Fitting a nanobody to a Thermoprotei Mrr domain protein

The chemical problem at this site was to cover greasy side chains while accommodating the acids, lysines and exposed backbone around them. The target was a type IV Mrr restriction endonuclease domain-containing protein from Thermoprotei, and the binder was a nanobody. All structures and binding outcomes here were computed, not measured.

Target: MKEKSSSLNFLEMMLTVNRFQLLSALKKLDGIEVMEDSVKVDNRVKLVISALKIGINPKTISKYLDWKEFEDEVARIFEEAGFIIAKNFRTNEPKRTETDIIALKEGIVLAIDCKHWDLSKSIASSYKNAALKHVERVAKLIESEKFMKWLVKWETKRDILVVPVLITLSSRPGGFINGVISVPISYISNFAQNMDVWIDQAGQFNVEIKRVTISKLPRP

Starting nanobody: EVQLVESGGGVVQPGGSLRLSCAASGSTFSGLYIAWYRQAPGKQRELVALISSLGNTYSADSVKGRFTISRVNAKDTVYLQMNSLRPEDTALYYCYMDEGRNPDGPEYWGQGTLVTVSS

The predicted pose of the binder on its target:
Amino acid sequence: MKEKSSSLNFLEMMLTVNRFQLLSALKKLDGIEVMEDSVKVDNRVKLVISALKIGINPKTISKYLDWKEFEDEVARIFEEAGFIIAKNFRTNEPKRTETDIIALKEGIVLAIDCKHWDLSKSIASSYKNAALKHVERVAKLIESEKFMKWLVKWETKRDILVVPVLITLSSRPGGFINGVISVPISYISNFAQNMDVWIDQAGQFNVEIKRVTISKLPRP
Amino acid sequence: EVQLVESGGGVVQPGGSLRLSCAASGSTFSGLYIAWYRQAPGKQRELVALISSLGNTYSADSVKGRFTISRVNAKDTVYLQMNSLRPEDTALYYCYMDEGRNPDGPEYWGQGTLVTVSS
């Protein structure tokens, strides 16, 4: 599973399946390239996402994710959906913060925290704590001059919504919890493409959406 | 050391077209966000169009449908095709480049190319 390529003959032996059964299973997955006698992993995160969509246990899969690969793929999915991306957005003034991903599109900023862990995350207190911390992180983020300078670089609208988002490795559908939008990684593409629907509903469920008014324009 | 050089500006009548070019020296465009900004007399610099590292494009509402940004990574060149030009498009146009996804990365500006739209 962690190797970049594997022989189809080897996989048939290890899994005790015939070639038809193996190819049928591989056909349901993304992030791999099936060749005449082998299979190669092109994108491990896409493989994991597609495996989650067909019902493979998140706990089993989580040990094969790399934190950096996870964040990179999340960023790529939003960028493909037309968002402008900043990763690992760090501020020191007026307060210290680090936001995993900031995604901007049409006057909406998604402040994204990626939870990568071997968590089945049916543990409600873990999700609540992560959500509360992220709401606080967003409140600090919007106070920074660095964030404002970044916004005016890429956005021409004066009124910006900043929405706290958690990305999880849960197999359950997303929701609105403790002030944030929670999105399972398997639903990221749907969320990115249908963000307006999610945002329209978010206010009714007490998501801590912040409004920022741009008062200054960028300088060269 | 990276340098950006714009070209293609000039004087054109309303309704006319121009194609701006931005060429990089000392680095490649691969993996970068590239944008065109403009500054009209007496106004602040504003974003006109951008193209992401993946080739996704955005244009400001004021130029949407009239201006098209494109890139040719093999030539390290970005273009801005400007059609249906209006007098309010008169401005100094700047090429801009940064590492997009890295907010702490270096930023590069060209010196600008002048576009004048007058009858």

Numbering runs sequentially along each chain, without an antibody scheme. Every change was made to the nanobody, and the residues named as its contacts belong to the target.

1. The first trial put glycine in place of Ser52, a CDR2 residue that grazed the target's Glu79. Against the starting design, predicted binding was equivalent. Glycine only brushed Ile84, suggesting that neither residue contributed much, and serine stayed.

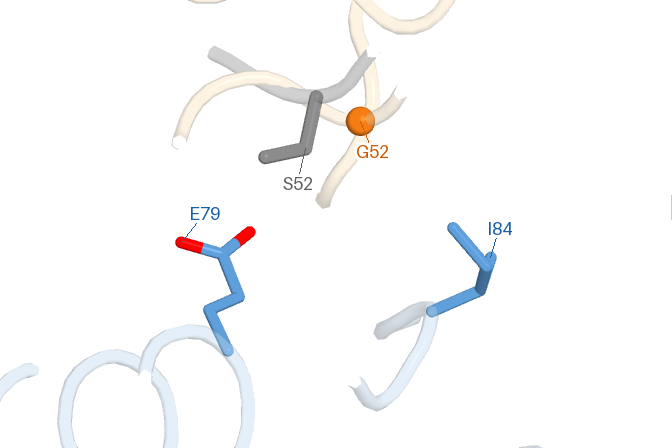
Glycine in place of Ser52 near Glu79 and Ile84, with the old side chain gray, the new orange and target residues blue. The close-ups each come from a single predicted structure, whose polar contacts are dashed; the text follows the consensus of the predictions, so the two can differ.

2. In CDR3, valine went in place of Arg101 and serine in place of Pro103. Arginine had formed a salt bridge with Glu79, lain against Ile85 and paired backbones with Lys87, while proline rested on Ala86 and Phe89. Predicted affinity fell sharply, and no reliable pose emerged. Losing a charge pair and a rigid ring together may have unmoored the loop.

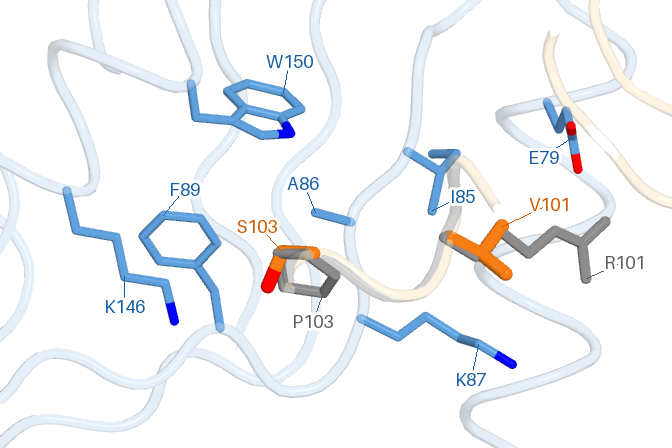
Valine in place of Arg101 and serine in place of Pro103, with target Glu79, Lys87 and Phe89.

3. CDR2 received histidine in place of Leu50, which sat against Ile84 and Trp154, and threonine in place of Ser53, which hydrogen-bonded to Glu79. The computed verdict was beneficial, and both were carried forward. The old contacts survived, and histidine added a hydrogen bond to the Trp154 backbone, a plausible but unisolated source of the gain.

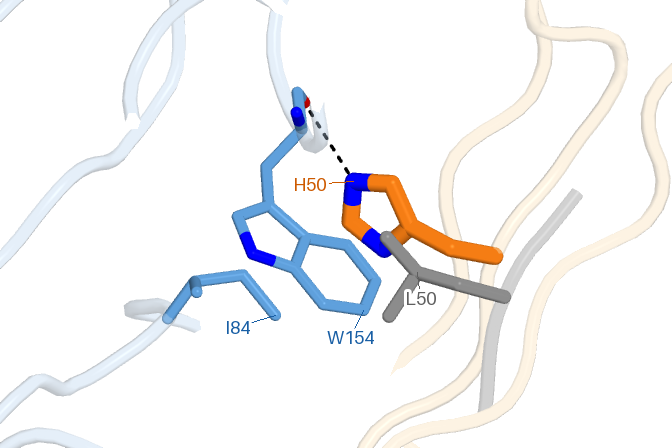
Histidine in place of Leu50, with target Ile84 and Trp154.

4. Isoleucine went in place of Tyr33, a CDR1 residue that touched Ile84 and Trp154 and hydrogen-bonded to Glu79 and the Ile85 backbone. This improved predicted binding and was kept. Isoleucine retained only the hydrophobic contacts, and the binder's Thr53 let go of Glu79, but its Arg101 reached Asp72 and its Tyr58 bonded to the Thr156 backbone. The smaller side chain perhaps let neighboring loops settle better.

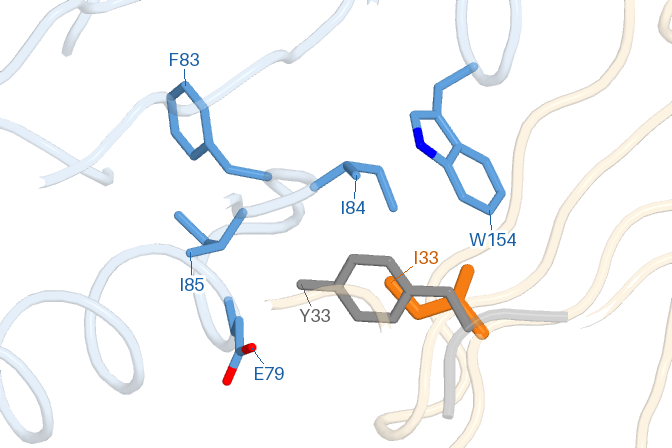
Isoleucine in place of Tyr33, with target Glu79, Ile84 and Trp154.

5. Phenylalanine in place of His50, the partner of Ile84 and Trp154, came with proline in place of Asp104, which paired CDR3 with Lys146. The prediction was that this variant may well bind far less tightly than the best design so far. It had no dependable pose. Phenylalanine cannot make histidine's hydrogen bond, and proline removes a charge while constraining the backbone, so either could have been responsible.

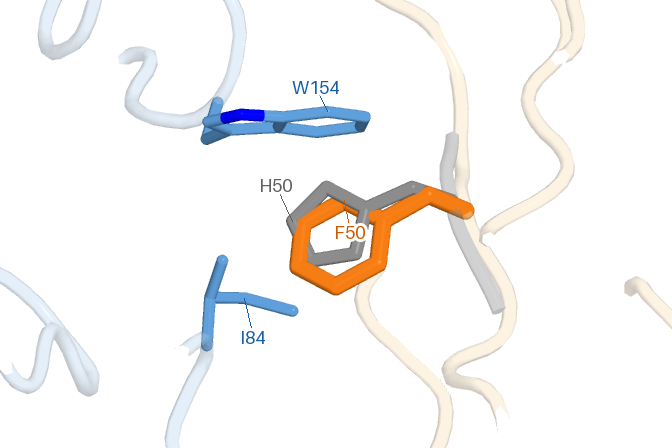
Phenylalanine in place of His50, with target Ile84 and Trp154.

6. Serine returned in place of Thr53, which by then had no stable contact. Predicted binding matched the best design so far. Serine found no partner either, so the methyl group seemed unimportant here, and threonine stayed.

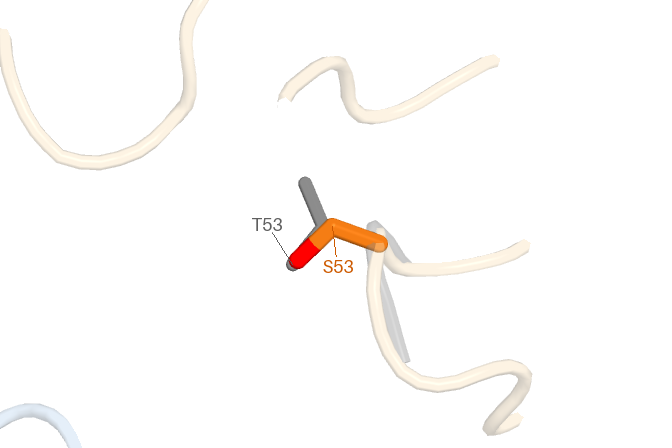
Serine in place of Thr53, with no target residue near enough to draw.

7. Tryptophan went in place of His50, which lay against Ile84 and Trp154 and bonded to the latter's backbone. Predicted affinity held at baseline, and histidine remained. Tryptophan reproduced these contacts, probably because both rings offer a flat face and an NH donor.

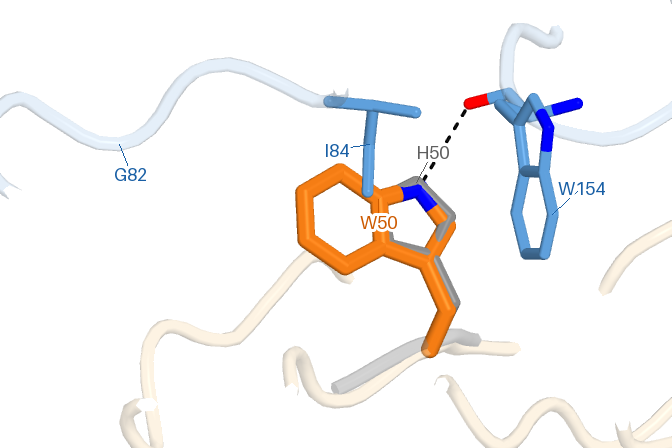
Tryptophan in place of His50, with target Gly82, Ile84 and Trp154.

8. Lysine went in place of Arg101, which bridged Asp72 and Glu79 and paired backbones with Ile85 and Lys87. The computed verdict was detrimental. Lysine kept the Glu79 bridge and the Lys87 backbone bond but lost Asp72 and the Ile85 backbone bond. Positive charge alone seemed insufficient, presumably because arginine's broad guanidinium spans two acids more easily.

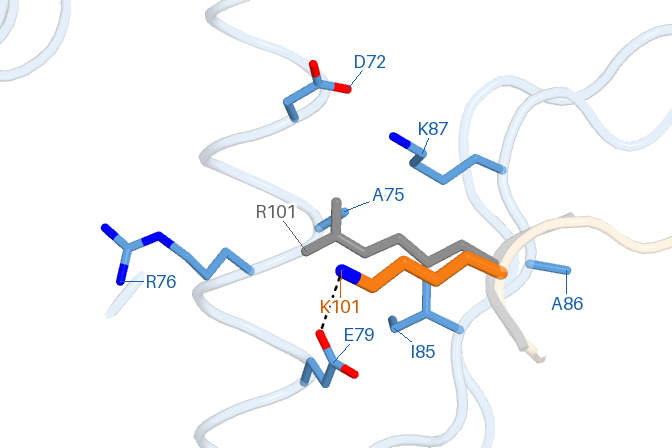
Lysine in place of Arg101, with target Asp72, Glu79 and Lys87.

9. Tryptophan in place of His50, beside Ile84 and Trp154, was combined with serine in place of the unengaged Thr53. The pair did essentially nothing to predicted binding and was not adopted. Tryptophan again matched histidine's contacts and serine stayed free, consistent with their separate trials.

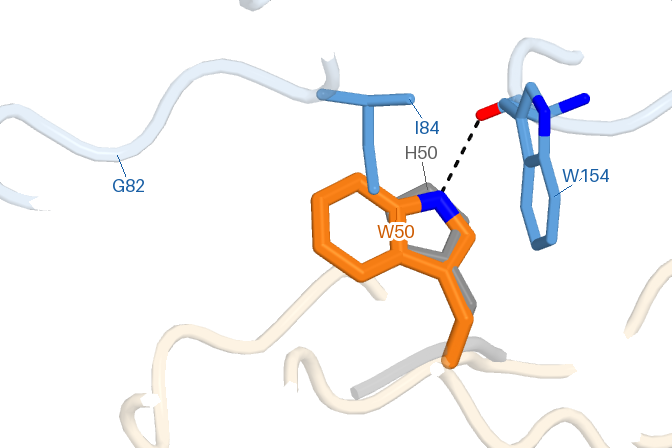
Tryptophan in place of His50, beside target Gly82, Ile84 and Trp154.

10. CDR2 took tryptophan in place of His50, beside Ile84 and Trp154, and valine in place of Leu54, which touched Glu79 and Glu80. CDR3 took threonine in place of Asp98, which bridged to Lys153 and touched Trp154, and asparagine in place of Gly100, which skimmed Ile85 and Ala86. By prediction this variant may well bind more tightly, and all four changes were carried forward. Tryptophan preserved histidine's contacts, valine kept Glu79, threonine kept only Trp154, and asparagine gained a hydrogen bond to Glu79. The binder's Arg101 also settled against Ala75 and Ile85. The new bond may have helped, but no single change could be credited.

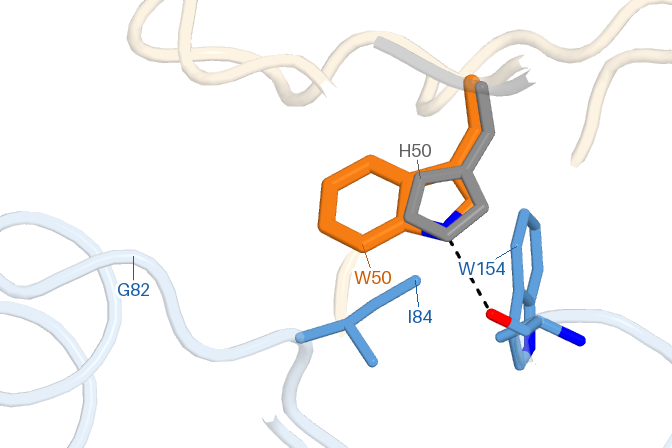
Tryptophan in place of His50, near target Gly82, Ile84 and Trp154.

11. Valine in place of Ile33 and aspartate in place of Tyr96 altered two residues touching Trp154. With them came histidine in place of Arg101, the partner of Asp72 and Glu79, and alanine in place of Pro103, over Ala86 and Phe89. Predicted binding was worse than for the best design so far. Valine kept its contacts and aspartate paired with Lys153, but alanine lost Ala86 and histidine traded both salt bridges for a hydrogen bond to Glu79. That trade was the likeliest cost.

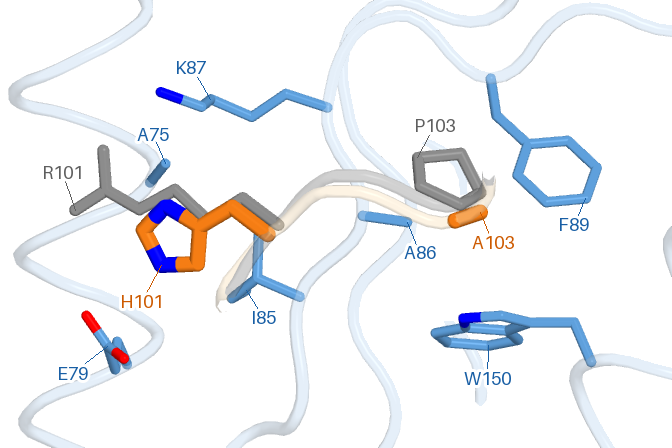
Histidine in place of Arg101 and alanine in place of Pro103, with target Glu79, Ala86 and Phe89.

12. Arginine in place of Ala35, a CDR1 residue just reaching Trp154, accompanied lysine in place of the acid-bridging Arg101. Predicted affinity dropped steeply, leaving no trustworthy pose. Lysine alone had cost less in an earlier design, so crowding a long, charged side chain against Trp154 may have added to the damage.

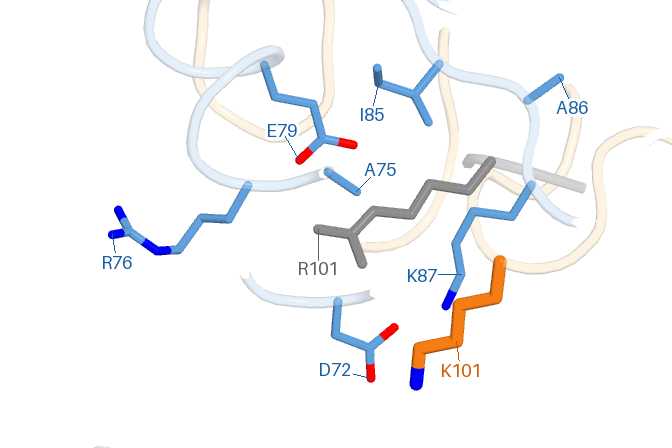
Lysine in place of Arg101, overlaid on the earlier design's pose, with target Asp72 and Glu79.

13. Three residues near Trp154 grew, with tyrosine in place of Ile33, leucine in place of Ala35 and tryptophan in place of Thr98. Tyrosine also went in place of Glu107, a CDR3 salt-bridge partner of Lys153. The computed verdict was strongly detrimental. All three enlarged residues contacted Trp154, and Tyr107 hydrogen-bonded to Lys153, but the binder's Trp50 and Tyr58 lost their hydrogen bonds to the target. The added bulk may have pushed CDR2 away.

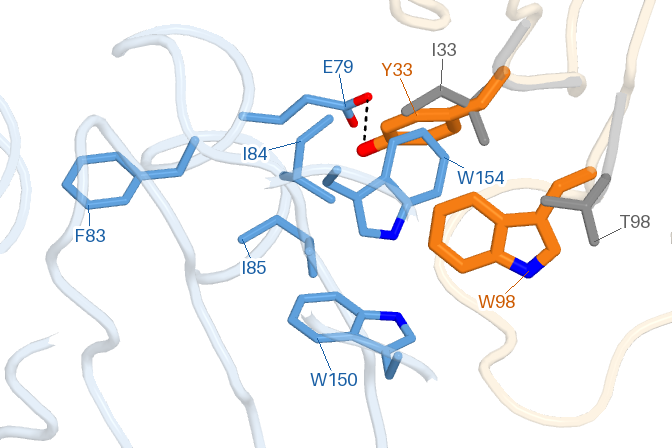
Tyrosine in place of Ile33 and tryptophan in place of Thr98, with target Ile84, Trp150 and Trp154.

14. Glycine went in place of Asn56, which in CDR2 bonded to the Glu79 backbone and touched Gly82, and histidine in place of Arg101, which held Asp72 and Glu79. Together they reduced predicted binding. Glycine made no lasting contact, and histidine again hydrogen-bonded to Glu79 without reaching Asp72. Either loss could have mattered.

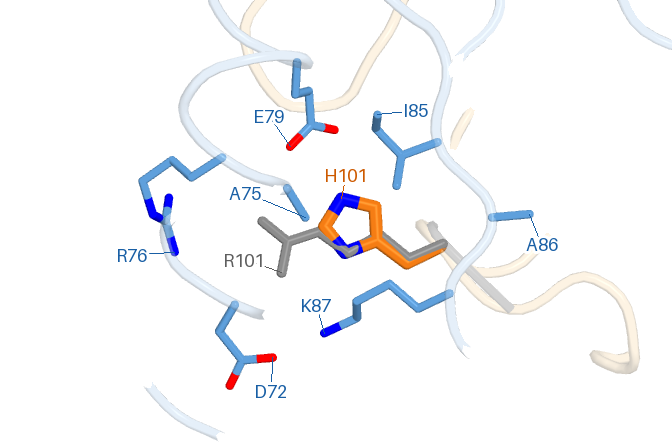
Histidine in place of Arg101, with target Asp72, Glu79 and Lys87.

15. Proline went in place of both Arg101 and Asp104, the partners of the target's two acids and of Lys146, respectively. The model suggested this variant may well bind far less tightly, and offered no convincing pose. Proline carries neither charge nor a backbone NH, so it probably disrupted both the salt bridges and the pairing with the target's strand.

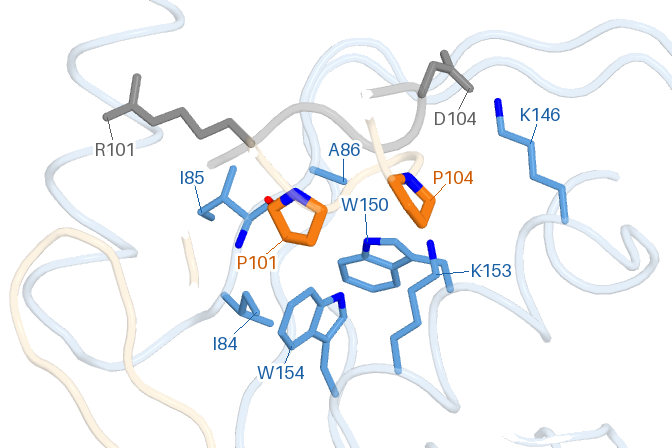
Proline in place of Arg101 and Asp104, overlaid on the earlier design's pose, with target Ile85 and Lys146.

16. CDR2 received aspartate in place of Asn56, bonded to the Glu79 backbone, and phenylalanine in place of Tyr58, bonded to Glu155 and Thr156. Predicted binding was much worse. Aspartate shifted to the Gly82 backbone, while phenylalanine merely leaned on Thr156. A negative charge near the target's Glu79 and Glu80 could have hurt, as could the missing hydroxyl.

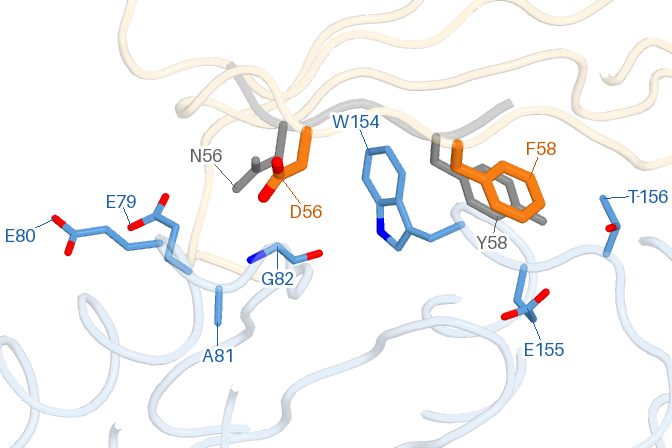
Aspartate in place of Asn56 and phenylalanine in place of Tyr58, with target Glu79, Gly82 and Thr156.

17. Leucine in place of Ile33, on Ile84 and Trp154, came with glutamine in place of Tyr58, the partner of Glu155 and Thr156. Predicted affinity stayed at baseline, and neither was kept. Leucine preserved the packing, whereas glutamine only grazed Glu106. Tyrosine's hydrogen bonds thus looked dispensable, shifting suspicion in the preceding trial toward the aspartate.

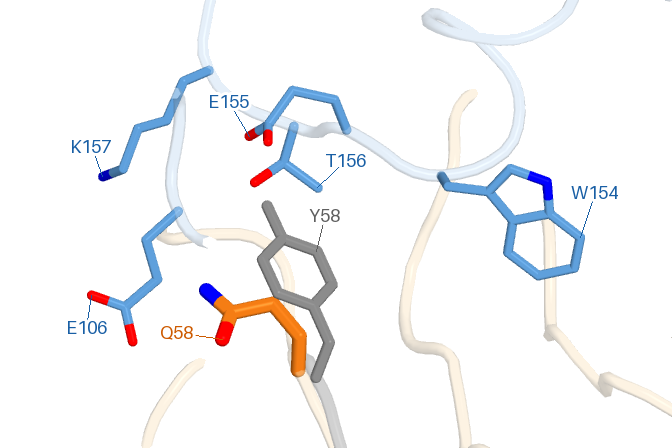
Glutamine in place of Tyr58, with target Glu106, Glu155 and Thr156.

18. Leucine went in place of Tyr96, which rested on Trp154 from the base of CDR3. The computed verdict was inconsequential, and tyrosine stayed. Leucine lay against Lys153 instead, apparently exchanging one modest contact for another.

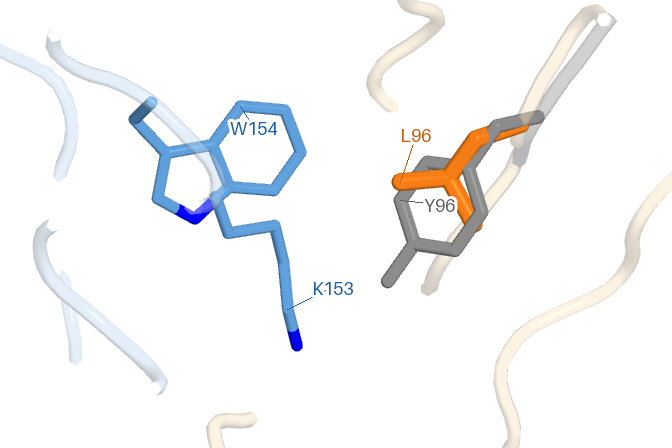
Leucine in place of Tyr96, with target Lys153 and Trp154.

The overall best was the design from trial 10, with a confidently modelled interface and far better predicted binding than the start. Its new residues were Ile33, Trp50, Thr53, Val54, Thr98 and Asn100.

Final nanobody: EVQLVESGGGVVQPGGSLRLSCAASGSTFSGLIIAWYRQAPGKQRELVAWISTVGNTYSADSVKGRFTISRVNAKDTVYLQMNSLRPEDTALYYCYMTENRNPDGPEYWGQGTLVTVSS

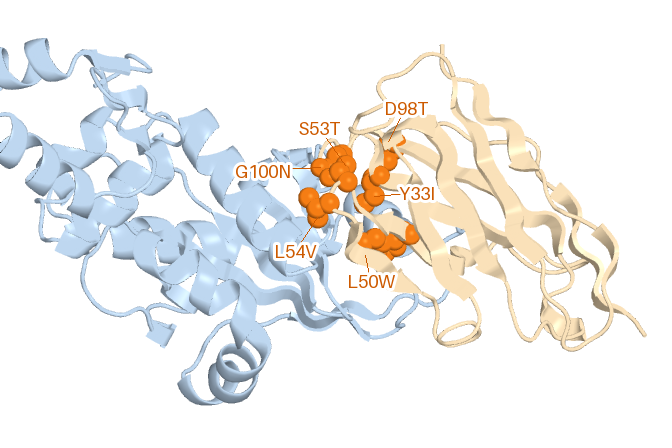
The final complex, with target pale blue, binder pale orange and side chains differing from the start as orange spheres.

The predictions favored covering the target's Ile84 and Trp154 with a medium aliphatic side chain at binder position 33 and an NH-bearing ring, histidine or tryptophan, at 50. At 101 they favored arginine, which spanned the target's Asp72 and Glu79 while pairing with its strand backbone; every variant replacing it fared worse. Neutral amides at 56 and 100 appeared to suit the target's Glu79, and the binder's Pro103, Asp104 and Glu107 met Phe89, Lys146 and Lys153, although none of these five was tested alone. Binder positions 52, 53 and 96 tolerated the single changes tried. Judging from combined changes, the things to avoid were piling bulk around the target's Trp154, arginine at binder position 35, an acid at 56 and proline at 101 or 104.